A nanobody on a putative HTH transcription regulator: questions and predictions

The starting design is a nanobody of 118 residues, a single antibody domain that reaches its target through three loops, CDR1, CDR2 and CDR3. The target is a putative transcription regulator containing a helix-turn-helix (HTH) domain, from Desulfovibrio ferrophilus, and the sequence used may be one domain of it. Structures and outcomes alike are computed, the outcomes from scores of predicted interfaces, and nothing here is measured.

Target sequence: MEKIIVNLCESLHLQKPNRQARLKAWMVTYGLESRELARAAGVSPQMMSMIISGRRAPRERIERLVQAGVPRELLPDPREGKRSSSSSIA

Starting nanobody sequence: QVQLVETGGGLVQAGGSLRLSCATSGFILKLAEVGWYRQAPGKERELVASISNGGNIKYADSVKGRFTISRDNAKNTISLEMNSLKPDDTAVYYCNIRGIPRGDYNNWGQGTQVTVSS

Predicted complex (target, then binder):
Amino acid sequence: MEKIIVNLCESLHLQKPNRQARLKAWMVTYGLESRELARAAGVSPQMMSMIISGRRAPRERIERLVQAGVPRELLPDPREGKRSSSSSIA
Amino acid sequence: QVQLVETGGGLVQAGGSLRLSCATSGFILKLAEVGWYRQAPGKERELVASISNGGNIKYADSVKGRFTISRDNAKNTISLEMNSLKPDDTAVYYCNIRGIPRGDYNNWGQGTQVTVSS
């Protein structure tokens, strides 16, 4: 599943194949919109946008998305915000 | 949490029509294999119609051409349009999902009774 999504992104030249790009490609493949993910995670559209971009990675909400069917590897790692002494939004 | 609520059943004469509806919440509907099942008295529960998570639709042979399953992802509903109903269609009808980790074992609700009189 993820390999097919990555190949689609590469063939269409839409985005670099990073995590966010792979998540968006996966969403396109299944016709999913961010509002459907927001509903599943129980978050506002604004929070869902931040989760998709990786600016926020609330553990409990990430787990809700996994349980609702979103592959974990396509979601931000809650631990990535702790990896450096300087938090980075990129 | 996963919730599935069936409505739209009732008593109808043979040859009639009914439209069943299943309201869903607590999961991403598009990612699930979704289906309608039925159980007549003294029989095992059987699949009536399904939509796979890839979008493929399957019907039991006994209902092909008469029943139509559909999914409205914006409204989080699964529908079963039943036409040309026969007494053999009398059963409790259930919607259910597969392929989603959360709530799988508790997906069976109370169902909705469909009774087709001859």
């Amino acid at each position: 599943m993820e390999k097919i999504i990555v190949n689609l992104c590469e063939s269409l030249h839409l985005q670099k194949p990073n995590r966010q790009a792979r998540l968006k490609a996966w969403m396109v493949t299944y016709g999913l919109e961010s509002r459907e993910l927001a509903r599943a995670a129980g978050v506002s559209p604004q929070m869902m946008s931040m989760i998709i971009s990786g600016r926020r990675a609330p553990r409990e909400r990430i787990e809700r998305l996994v349980q609702a069917g979103v592959p974990r590897e396509l979601l931000p790692d809650p631990r990535e915000g702790k990896r450096s002494s300087s938090s980075s939004i990129a | 949490q996963v919730q599935l609520v069936e409505t739209g059943g009732g008593l109808v004469q043979a040859g009639g029509s009914l439209r069943l509806s299943c309201a869903t919440s607590g999961f991403i509907l598009k990612l699930a294999e979704v289906g309608w099942y039925r159980q007549a008295p003294g029989k095992e529960r059987e699949l009536v119609a399904s939509i796979s998570n890839g979008g493929n639709i399957k019907y039991a042979d006994s209902v092909k051409g008469r029943f139509t399953i559909s999914r409205d992802n914006a409204k989080n509903t699964i529908s079963l349009e039943m036409n040309s109903l026969k007494p053999d269609d009398t059963a409790v009808y259930y919607c259910n999902i597969r392929g989603i980790p959360r709530g799988d074992y508790n997906n069976w609700g109370q169902g909705t009774q469909v009774t087709v009189s001859s």

Residues are numbered sequentially along each chain, not by an antibody scheme. In the predicted complex, the nanobody sits on a patch of the target built from helix residues such as Trp26, Tyr30, Glu36, Leu37, Ala40 and Ala68, and from the loops holding Gly31, Leu32 and Gly69 to Pro71. CDR1 does most of the work. The binder's Ile28 rests against the target's Leu32, Ala40 and Ala68. Its Lys30 forms a salt bridge with Glu36, and its side chain hydrogen-bonds to the backbone of Gly31. Its Leu31 lies against Trp26, Tyr30, Leu32 and Gly69. From CDR3, Ile100 touches Ala68. This is the first working design, and each variant below is compared with the working design of its moment.

What happens when Asn53Arg and Asn56Thr in CDR2 are combined with Pro101Gly and Asn106Asp in CDR3? In the working design, Asn53 grazes the target's Tyr30 and Pro101 grazes Gln67, while Asn56 and Asn106 have no lasting contact.

Prediction: the variant is predicted to be neutral, and the working design stays as it is. Gly101 now brushes Val66 and Gly69, and the other three new residues hold nothing on the target. Mutations at such lightly engaged positions probably have little contact to lose.

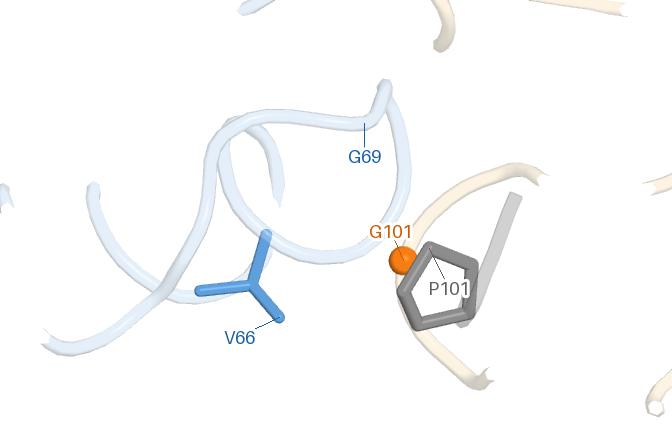
Close-up of Pro101Gly, with the old side chain gray, the new one orange and the target's Val66 and Gly69 blue; the old binder is laid onto the new pose. These views use one predicted model apiece and draw its polar contacts as dashes; the discussion ignores those that don't recur across predictions.

Does CDR3 gain or lose from Arg102Asn? The long, positively charged Arg102 only skims the target's Gln67.

Prediction: this single mutation is predicted to be strongly beneficial, and it becomes part of the working design. The side chain of Asn102 hydrogen-bonds to the backbone of Gly69. Nearby, the binder's Tyr105 now rests on Gln67 and its side chain hydrogen-bonds to that residue's backbone. A short, polar, uncharged side chain probably suits this stretch of exposed backbone better than a long charged one.

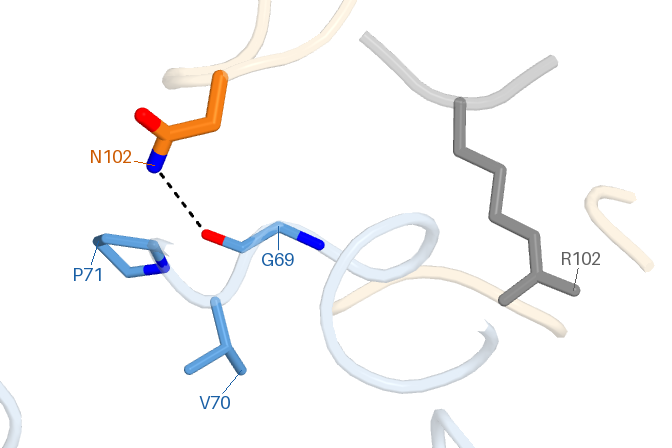
Close-up of Arg102Asn, showing the target's Gly69, Val70 and Pro71, with the old binder laid onto the new pose.

Can larger aromatic residues fill the site? The next variant carries Gly26Phe, Ile28Trp, Lys30Asn and Pro101Phe. Gly26 grazes the target's Ala40, Gln67 and Ala68. Ile28 sits against Leu32, Leu37 and Ala68, with a backbone-to-backbone hydrogen bond to Ala68. Lys30 holds Glu36, Gly31 and Leu32, and Pro101 lightly touches Gly69.

Prediction: the combination is predicted to be strongly deleterious, so it is not kept. The binder shifts on the target. Phe26, Trp28 and Phe101 all find contacts, Phe101 as far away as Met1 and Leu74, but Asn30 holds nothing and Tyr105 loses its hydrogen bond. The added bulk may force the shift, though four mutations together leave the blame unassigned.

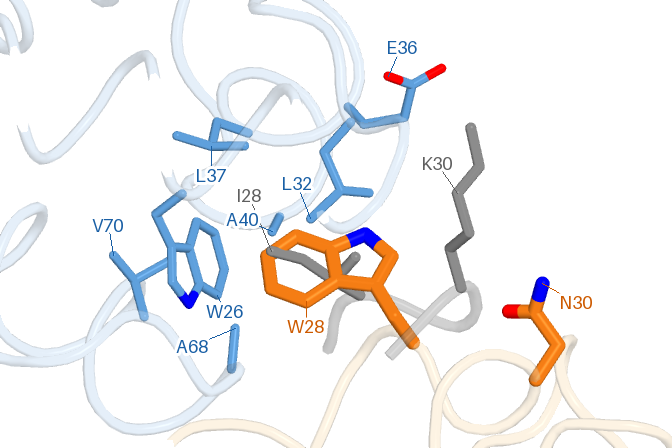
Close-up of Ile28Trp and Lys30Asn, with target residues including Leu32, Glu36, Leu37 and Ala68.

What if the changes run smaller or greasier instead, as Gly26Ser, Phe27Ser, Lys30Val and Pro101Leu? Gly26 and Pro101 make only light contacts, Phe27 rests on the target's Ala68, and Lys30 keeps its salt bridge with Glu36 and its hydrogen bond to Gly31.

Prediction: the set is predicted to be strongly deleterious, and the working design is unchanged. The model finds no trustworthy placement, so new contacts cannot be read. Valine cannot form the salt bridge that lysine makes, which may contribute, but the four mutations are not separated.

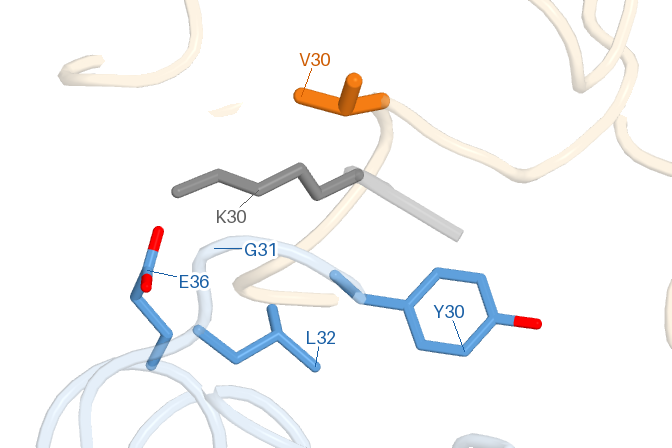
Close-up of Lys30Val beside the target's Tyr30, Gly31, Leu32 and Glu36, with the variant laid onto the earlier design's pose.

How much can the shape of one greasy side chain matter? Ile28Leu alters only the branching, at a CDR1 residue that touches the target's Leu32, Leu37 and Ala68 and shares a backbone hydrogen bond with Ala68.

Prediction: the mutation is predicted to be beneficial, and Leu28 joins the working design. It keeps all those contacts and adds Ala40, while the neighboring Lys30 also comes to rest along Glu36. Leucine has the same size as isoleucine, so its different shape probably fits this nonpolar pocket more fully.

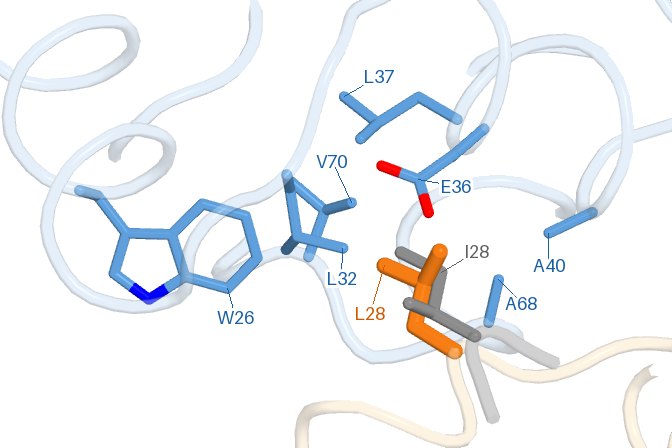
Close-up of Ile28Leu, with target residues including Leu32, Leu37, Ala40 and Ala68.

Would a negative charge serve in CDR3, as Tyr105Glu? Tyr105 lies against the target's Gln67, and its side chain hydrogen-bonds to the backbone there.

Prediction: Tyr105Glu is predicted to be deleterious and is dropped. Glu105 has no lasting contact. Asn102 swaps its touch on Pro71 for contact with Val66, including a hydrogen bond to that residue's backbone, yet this does not make up the difference. A polar, charged chain is probably a poor stand-in for a large aromatic ring here.

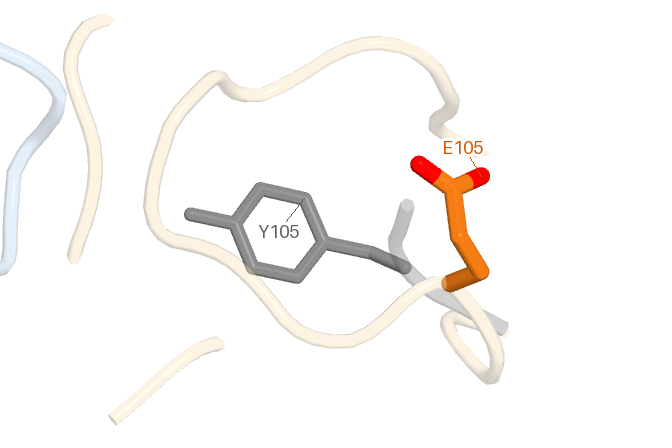
Close-up of Tyr105Glu, with the old binder laid onto the new pose; no target residue is close enough to be drawn.

What do Gly26Tyr, Leu28Tyr, Lys30Asn and Asn102Ser do together? They replace a glycine that grazes Ala40, Gln67 and Ala68, the leucine seated among Leu32, Leu37, Ala40 and Ala68, the lysine paired with Glu36, and the asparagine that hydrogen-bonds to the backbone of Gly69 and touches Pro71.

Prediction: this variant is predicted to be strongly deleterious, and the working design stands. No reliable pose emerges, so there are no new contacts to interpret. Bulky tyrosines and the loss of lysine's charge are both plausible causes, but nothing here tells them apart.

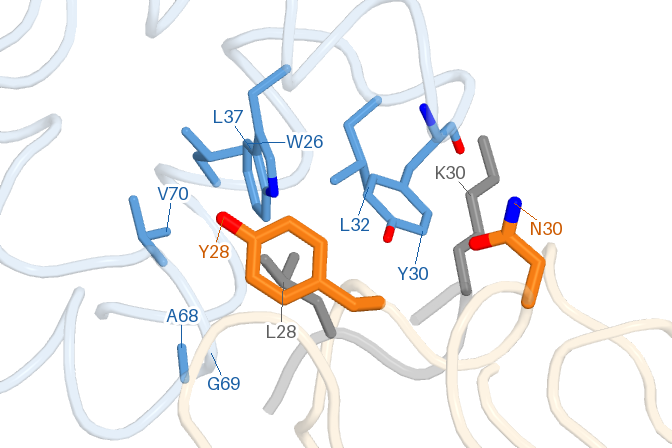
Close-up of Leu28Tyr and Lys30Asn, with target residues including Tyr30, Leu32, Leu37 and Ala68; the variant is laid onto the earlier design's pose.

What does Lys30Asn do by itself? Lys30 makes a salt bridge with the target's Glu36, rests on Leu32 and Glu36, and hydrogen-bonds through its side chain to the backbone of Gly31.

Prediction: alone, the mutation is predicted to be strongly deleterious, and Lys30 is retained. Asn30 still touches Leu32 and hydrogen-bonds to the backbone of the target's Tyr30, but the salt bridge is gone. Asn102 also leaves Pro71, and Tyr105 loses its hydrogen bond. The likeliest reason is charge: asparagine has none to offer Glu36.

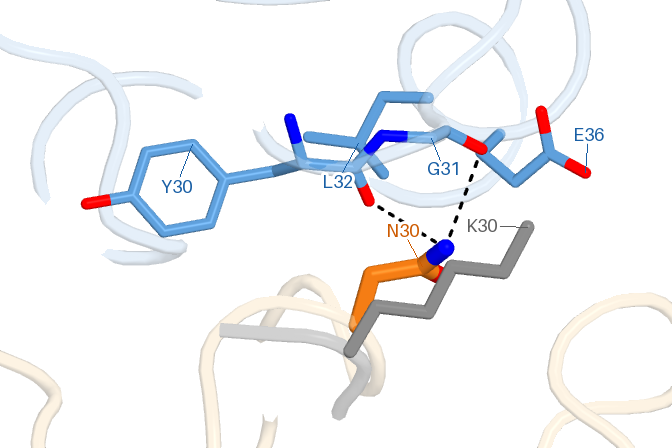
Close-up of Lys30Asn beside the target's Tyr30, Gly31, Leu32 and Glu36.

Can CDR1 be recast with Gly26Ile, Leu28Ser and Leu31Val while CDR3 takes Tyr105Met? Gly26 has only light contacts. Leu28 fills the space by Leu32, Leu37, Ala40 and Ala68, Leu31 lies on Trp26, Tyr30, Leu32 and Gly69, and Tyr105 holds Gln67.

Prediction: the group is predicted to be strongly deleterious and goes no further. The binder shifts. Ser28 hydrogen-bonds to Glu36 but gives up its nonpolar neighbors, Val31 keeps all its contacts except Gly69, and Met105 reaches nothing lasting. Small, polar serine probably fills the greasy pocket badly, though the other mutations may share the cause.

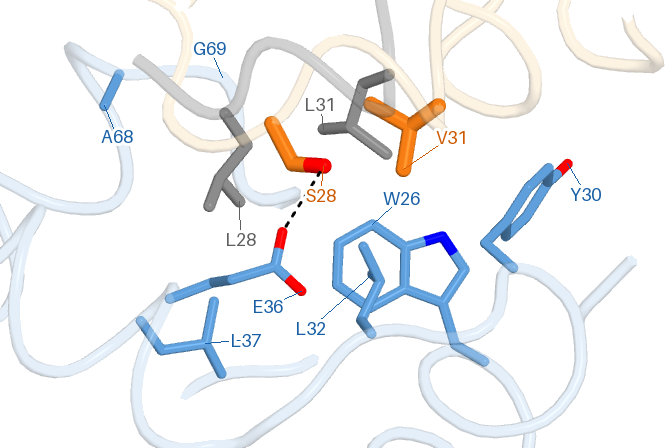
Close-up of Leu28Ser and Leu31Val, with target residues including Trp26, Tyr30, Leu32 and Glu36.

Is another blend of greasy and aromatic residues tolerated, with Gly26Ala, Phe27Ile, Leu28Tyr and Tyr105Phe? The residues replaced are the lightly touching Gly26, Phe27 on the target's Ala68, Leu28 in its nonpolar pocket, and Tyr105 on Gln67.

Prediction: the blend is predicted to be strongly deleterious, leaving the working design as before. The model again gives no dependable pose. Tyrosine may be too large for the space leucine occupies, but the result belongs to all four mutations.

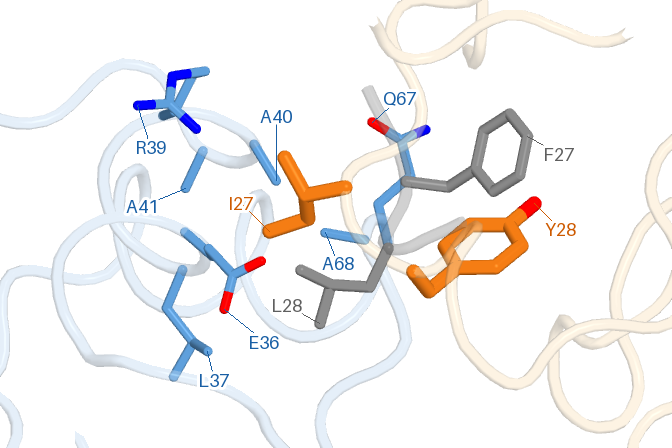
Close-up of Leu28Tyr and Phe27Ile, with target residues including Glu36, Leu37, Ala40 and Ala68; the variant is laid onto the earlier design's pose.

Is the ring of Tyr105 needed, or will Tyr105Leu do? The tyrosine rests on the target's Gln67 and hydrogen-bonds to its backbone.

Prediction: Tyr105Leu is predicted to be neutral, so tyrosine remains in the working design. Leu105 merely grazes Gln67 and cannot make the side-chain hydrogen bond. Its nonpolar character may offset what is lost, though the contacts do not show how.

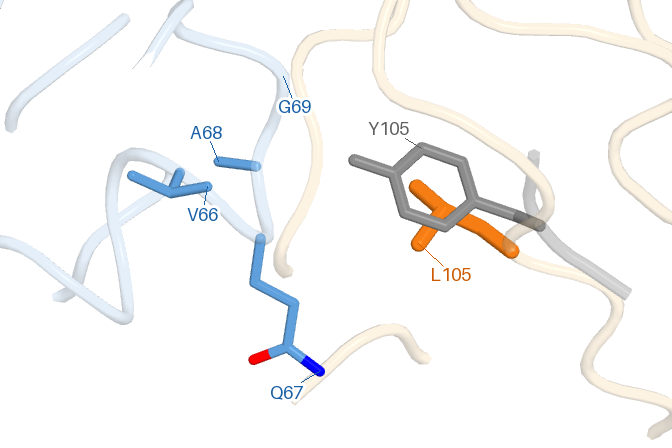
Close-up of Tyr105Leu beside the target's Val66, Gln67, Ala68 and Gly69.

And if the replacement is polar but uncharged, as in Tyr105Gln? The same contacts with Gln67 are at stake.

Prediction: the mutation is predicted to be deleterious and is not adopted. Gln105 finds no lasting partner, and Asn102 loses its touch on Pro71. Glutamine has no charge, so polarity, rather than charge alone, may be what sits poorly here.

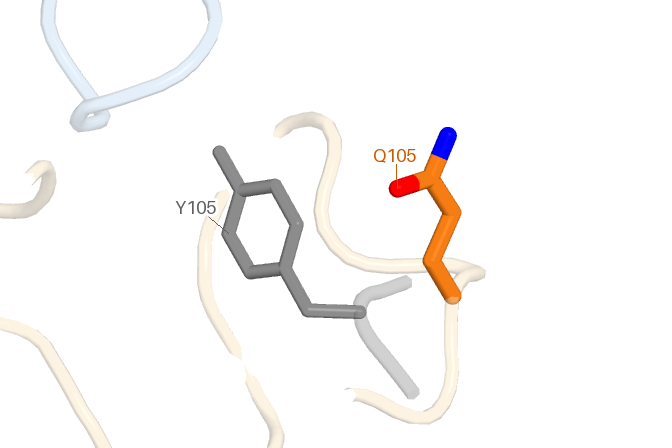
Close-up of Tyr105Gln, with the old binder laid onto the new pose; no target residue is close enough to be drawn.

How does Asn102Asp, nearly identical in size, compare? Asn102 hydrogen-bonds through its side chain to the backbone of the target's Gly69 and rests on Pro71.

Prediction: Asn102Asp is predicted to be deleterious, and asparagine stays. Asp102 moves against Val66 and loses the hydrogen bond to Gly69. Since size hardly changes, the new negative charge is the likely culprit.

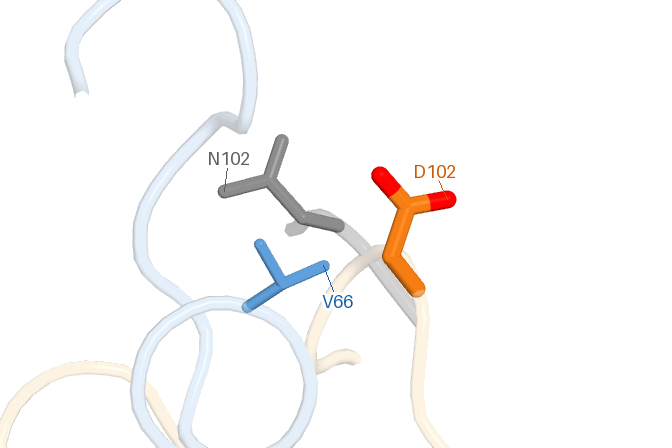
Close-up of Asn102Asp beside the target's Val66, with the old binder laid onto the new pose.

Now that Leu28 is in place, does Asn102Arg fare differently from asparagine? The contacts at risk are again those with Gly69 and Pro71.

Prediction: returning arginine to this position is predicted to be deleterious, and the working design keeps Asn102. Arg102 holds no lasting contact. Its length and charge probably suit the spot less well than compact asparagine.

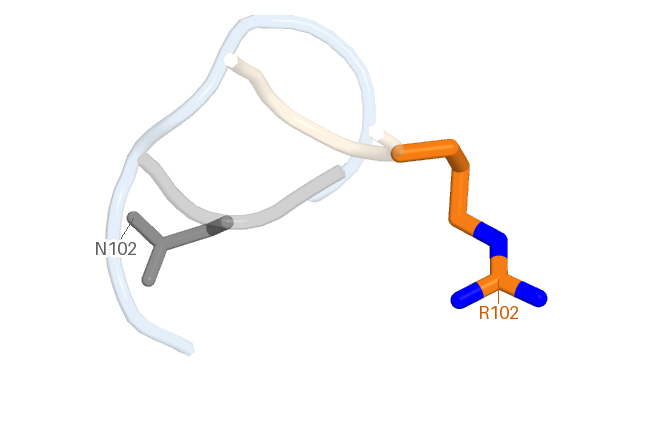
Close-up of Asn102Arg, with the old binder laid onto the new pose; no target residue is close enough to be drawn.

Can the pocket residue be trimmed, as Leu28Val? Leu28 reaches the target's Leu32, Leu37, Ala40 and Ala68 and shares a backbone hydrogen bond with Ala68.

Prediction: the trim is predicted to be strongly deleterious, so Leu28 stays. Val28 keeps the backbone hydrogen bond and its contact with Ala68 but loses the other three residues, and Lys30 no longer rests along Glu36. Valine is one carbon smaller, probably too short to fill the pocket.

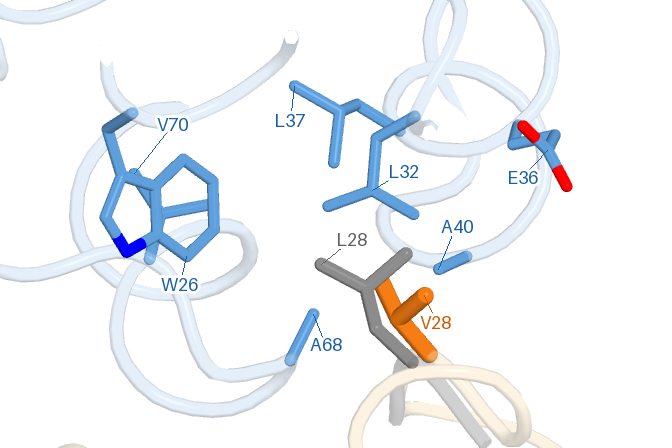
Close-up of Leu28Val, with target residues including Leu32, Leu37, Ala40 and Ala68.

What follows from Leu31Val in CDR1 together with Gly54Arg, Asn56Ser and Ile57Thr in CDR2? Leu31 touches the target's Trp26, Tyr30, Leu32 and Gly69, while the three CDR2 residues have no lasting contact.

Prediction: the combination is predicted to be beneficial, and all four mutations enter the working design. Val31 keeps Trp26, Tyr30 and Gly69 but lets go of Leu32. Asn102 shifts from Pro71 to Val66, and the new CDR2 residues still hold nothing. These contacts do not explain the gain, and no single mutation can claim it.

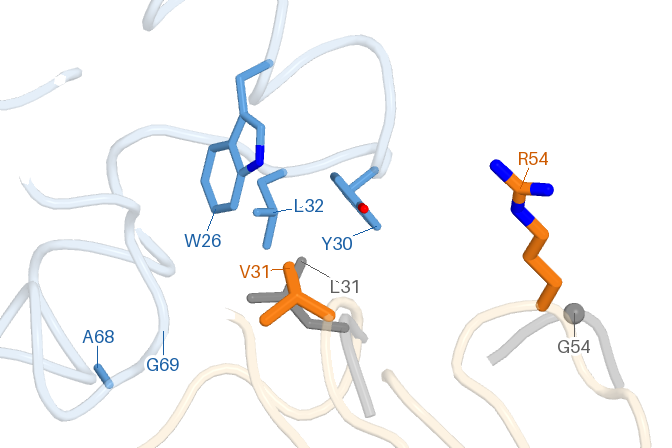
Close-up of Leu31Val and Gly54Arg, with target residues including Trp26, Tyr30, Leu32 and Gly69.

Does Lys58Asn, also in CDR2, change anything? Lys58 has no lasting contact with the target.

Prediction: the mutation is predicted to be neutral, and Lys58 is kept. Asn58 touches nothing either, as expected of a position away from the interface.

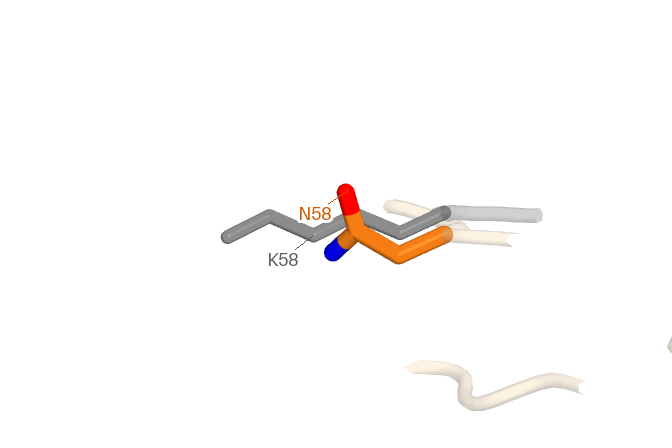
Close-up of Lys58Asn; no target residue is close enough to be drawn.

Which design comes out best overall? It is the last working design, carrying Ile28Leu, Leu31Val, Gly54Arg, Asn56Ser, Ile57Thr and Arg102Asn, and it is predicted to be strongly beneficial relative to the start.

Final nanobody sequence: QVQLVETGGGLVQAGGSLRLSCATSGFLLKVAEVGWYRQAPGKERELVASISNRGSTKYADSVKGRFTISRDNAKNTISLEMNSLKPDDTAVYYCNIRGIPNGDYNNWGQGTQVTVSS

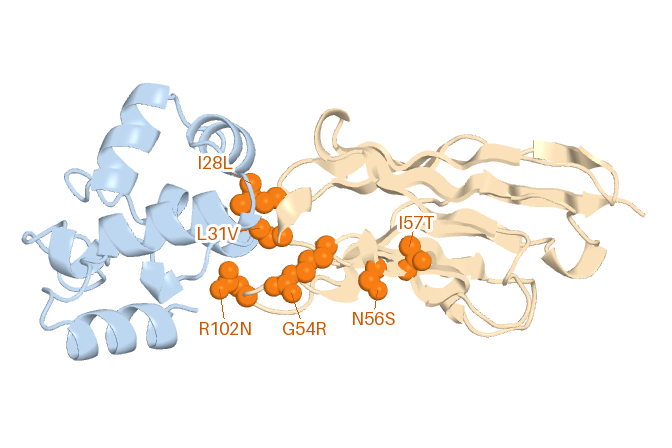
The whole final complex, with the target pale blue, the binder pale orange and the side chains that differ from the start shown as orange spheres.

What, then, does this target want from a binder? The predictions favor a CDR1 that does two jobs. Position 28 wants a nonpolar side chain of leucine's size and shape: isoleucine is weaker and valine weaker still, while serine, tyrosine and tryptophan appear only in failing combinations. Position 30 wants lysine's positive charge facing the target's Glu36, since asparagine fails even alone. Position 31 accepts leucine or valine against Trp26, Tyr30 and Gly69, with valine's own effect unresolved.

In CDR3, position 102 favors a small, uncharged, polar asparagine, whose side chain in the final model hydrogen-bonds to the backbone of Val66 and Val70. Aspartate and arginine are both disfavored there. Position 105 suits tyrosine, tolerates leucine, and does worse with glutamate or glutamine.

Some cautions are less certain. Every variant that replaces Gly26 or Phe27 does badly, but always with other mutations, so keeping both is prudent rather than proven. At position 101, glycine appears in a neutral combination, and phenylalanine and leucine only in failing ones. The CDR2 positions tested make little or no contact, and their effects are neutral or unseparated. The predictions favor guarding the greasy pocket and the salt bridge first, then adjusting CDR3 one residue at a time.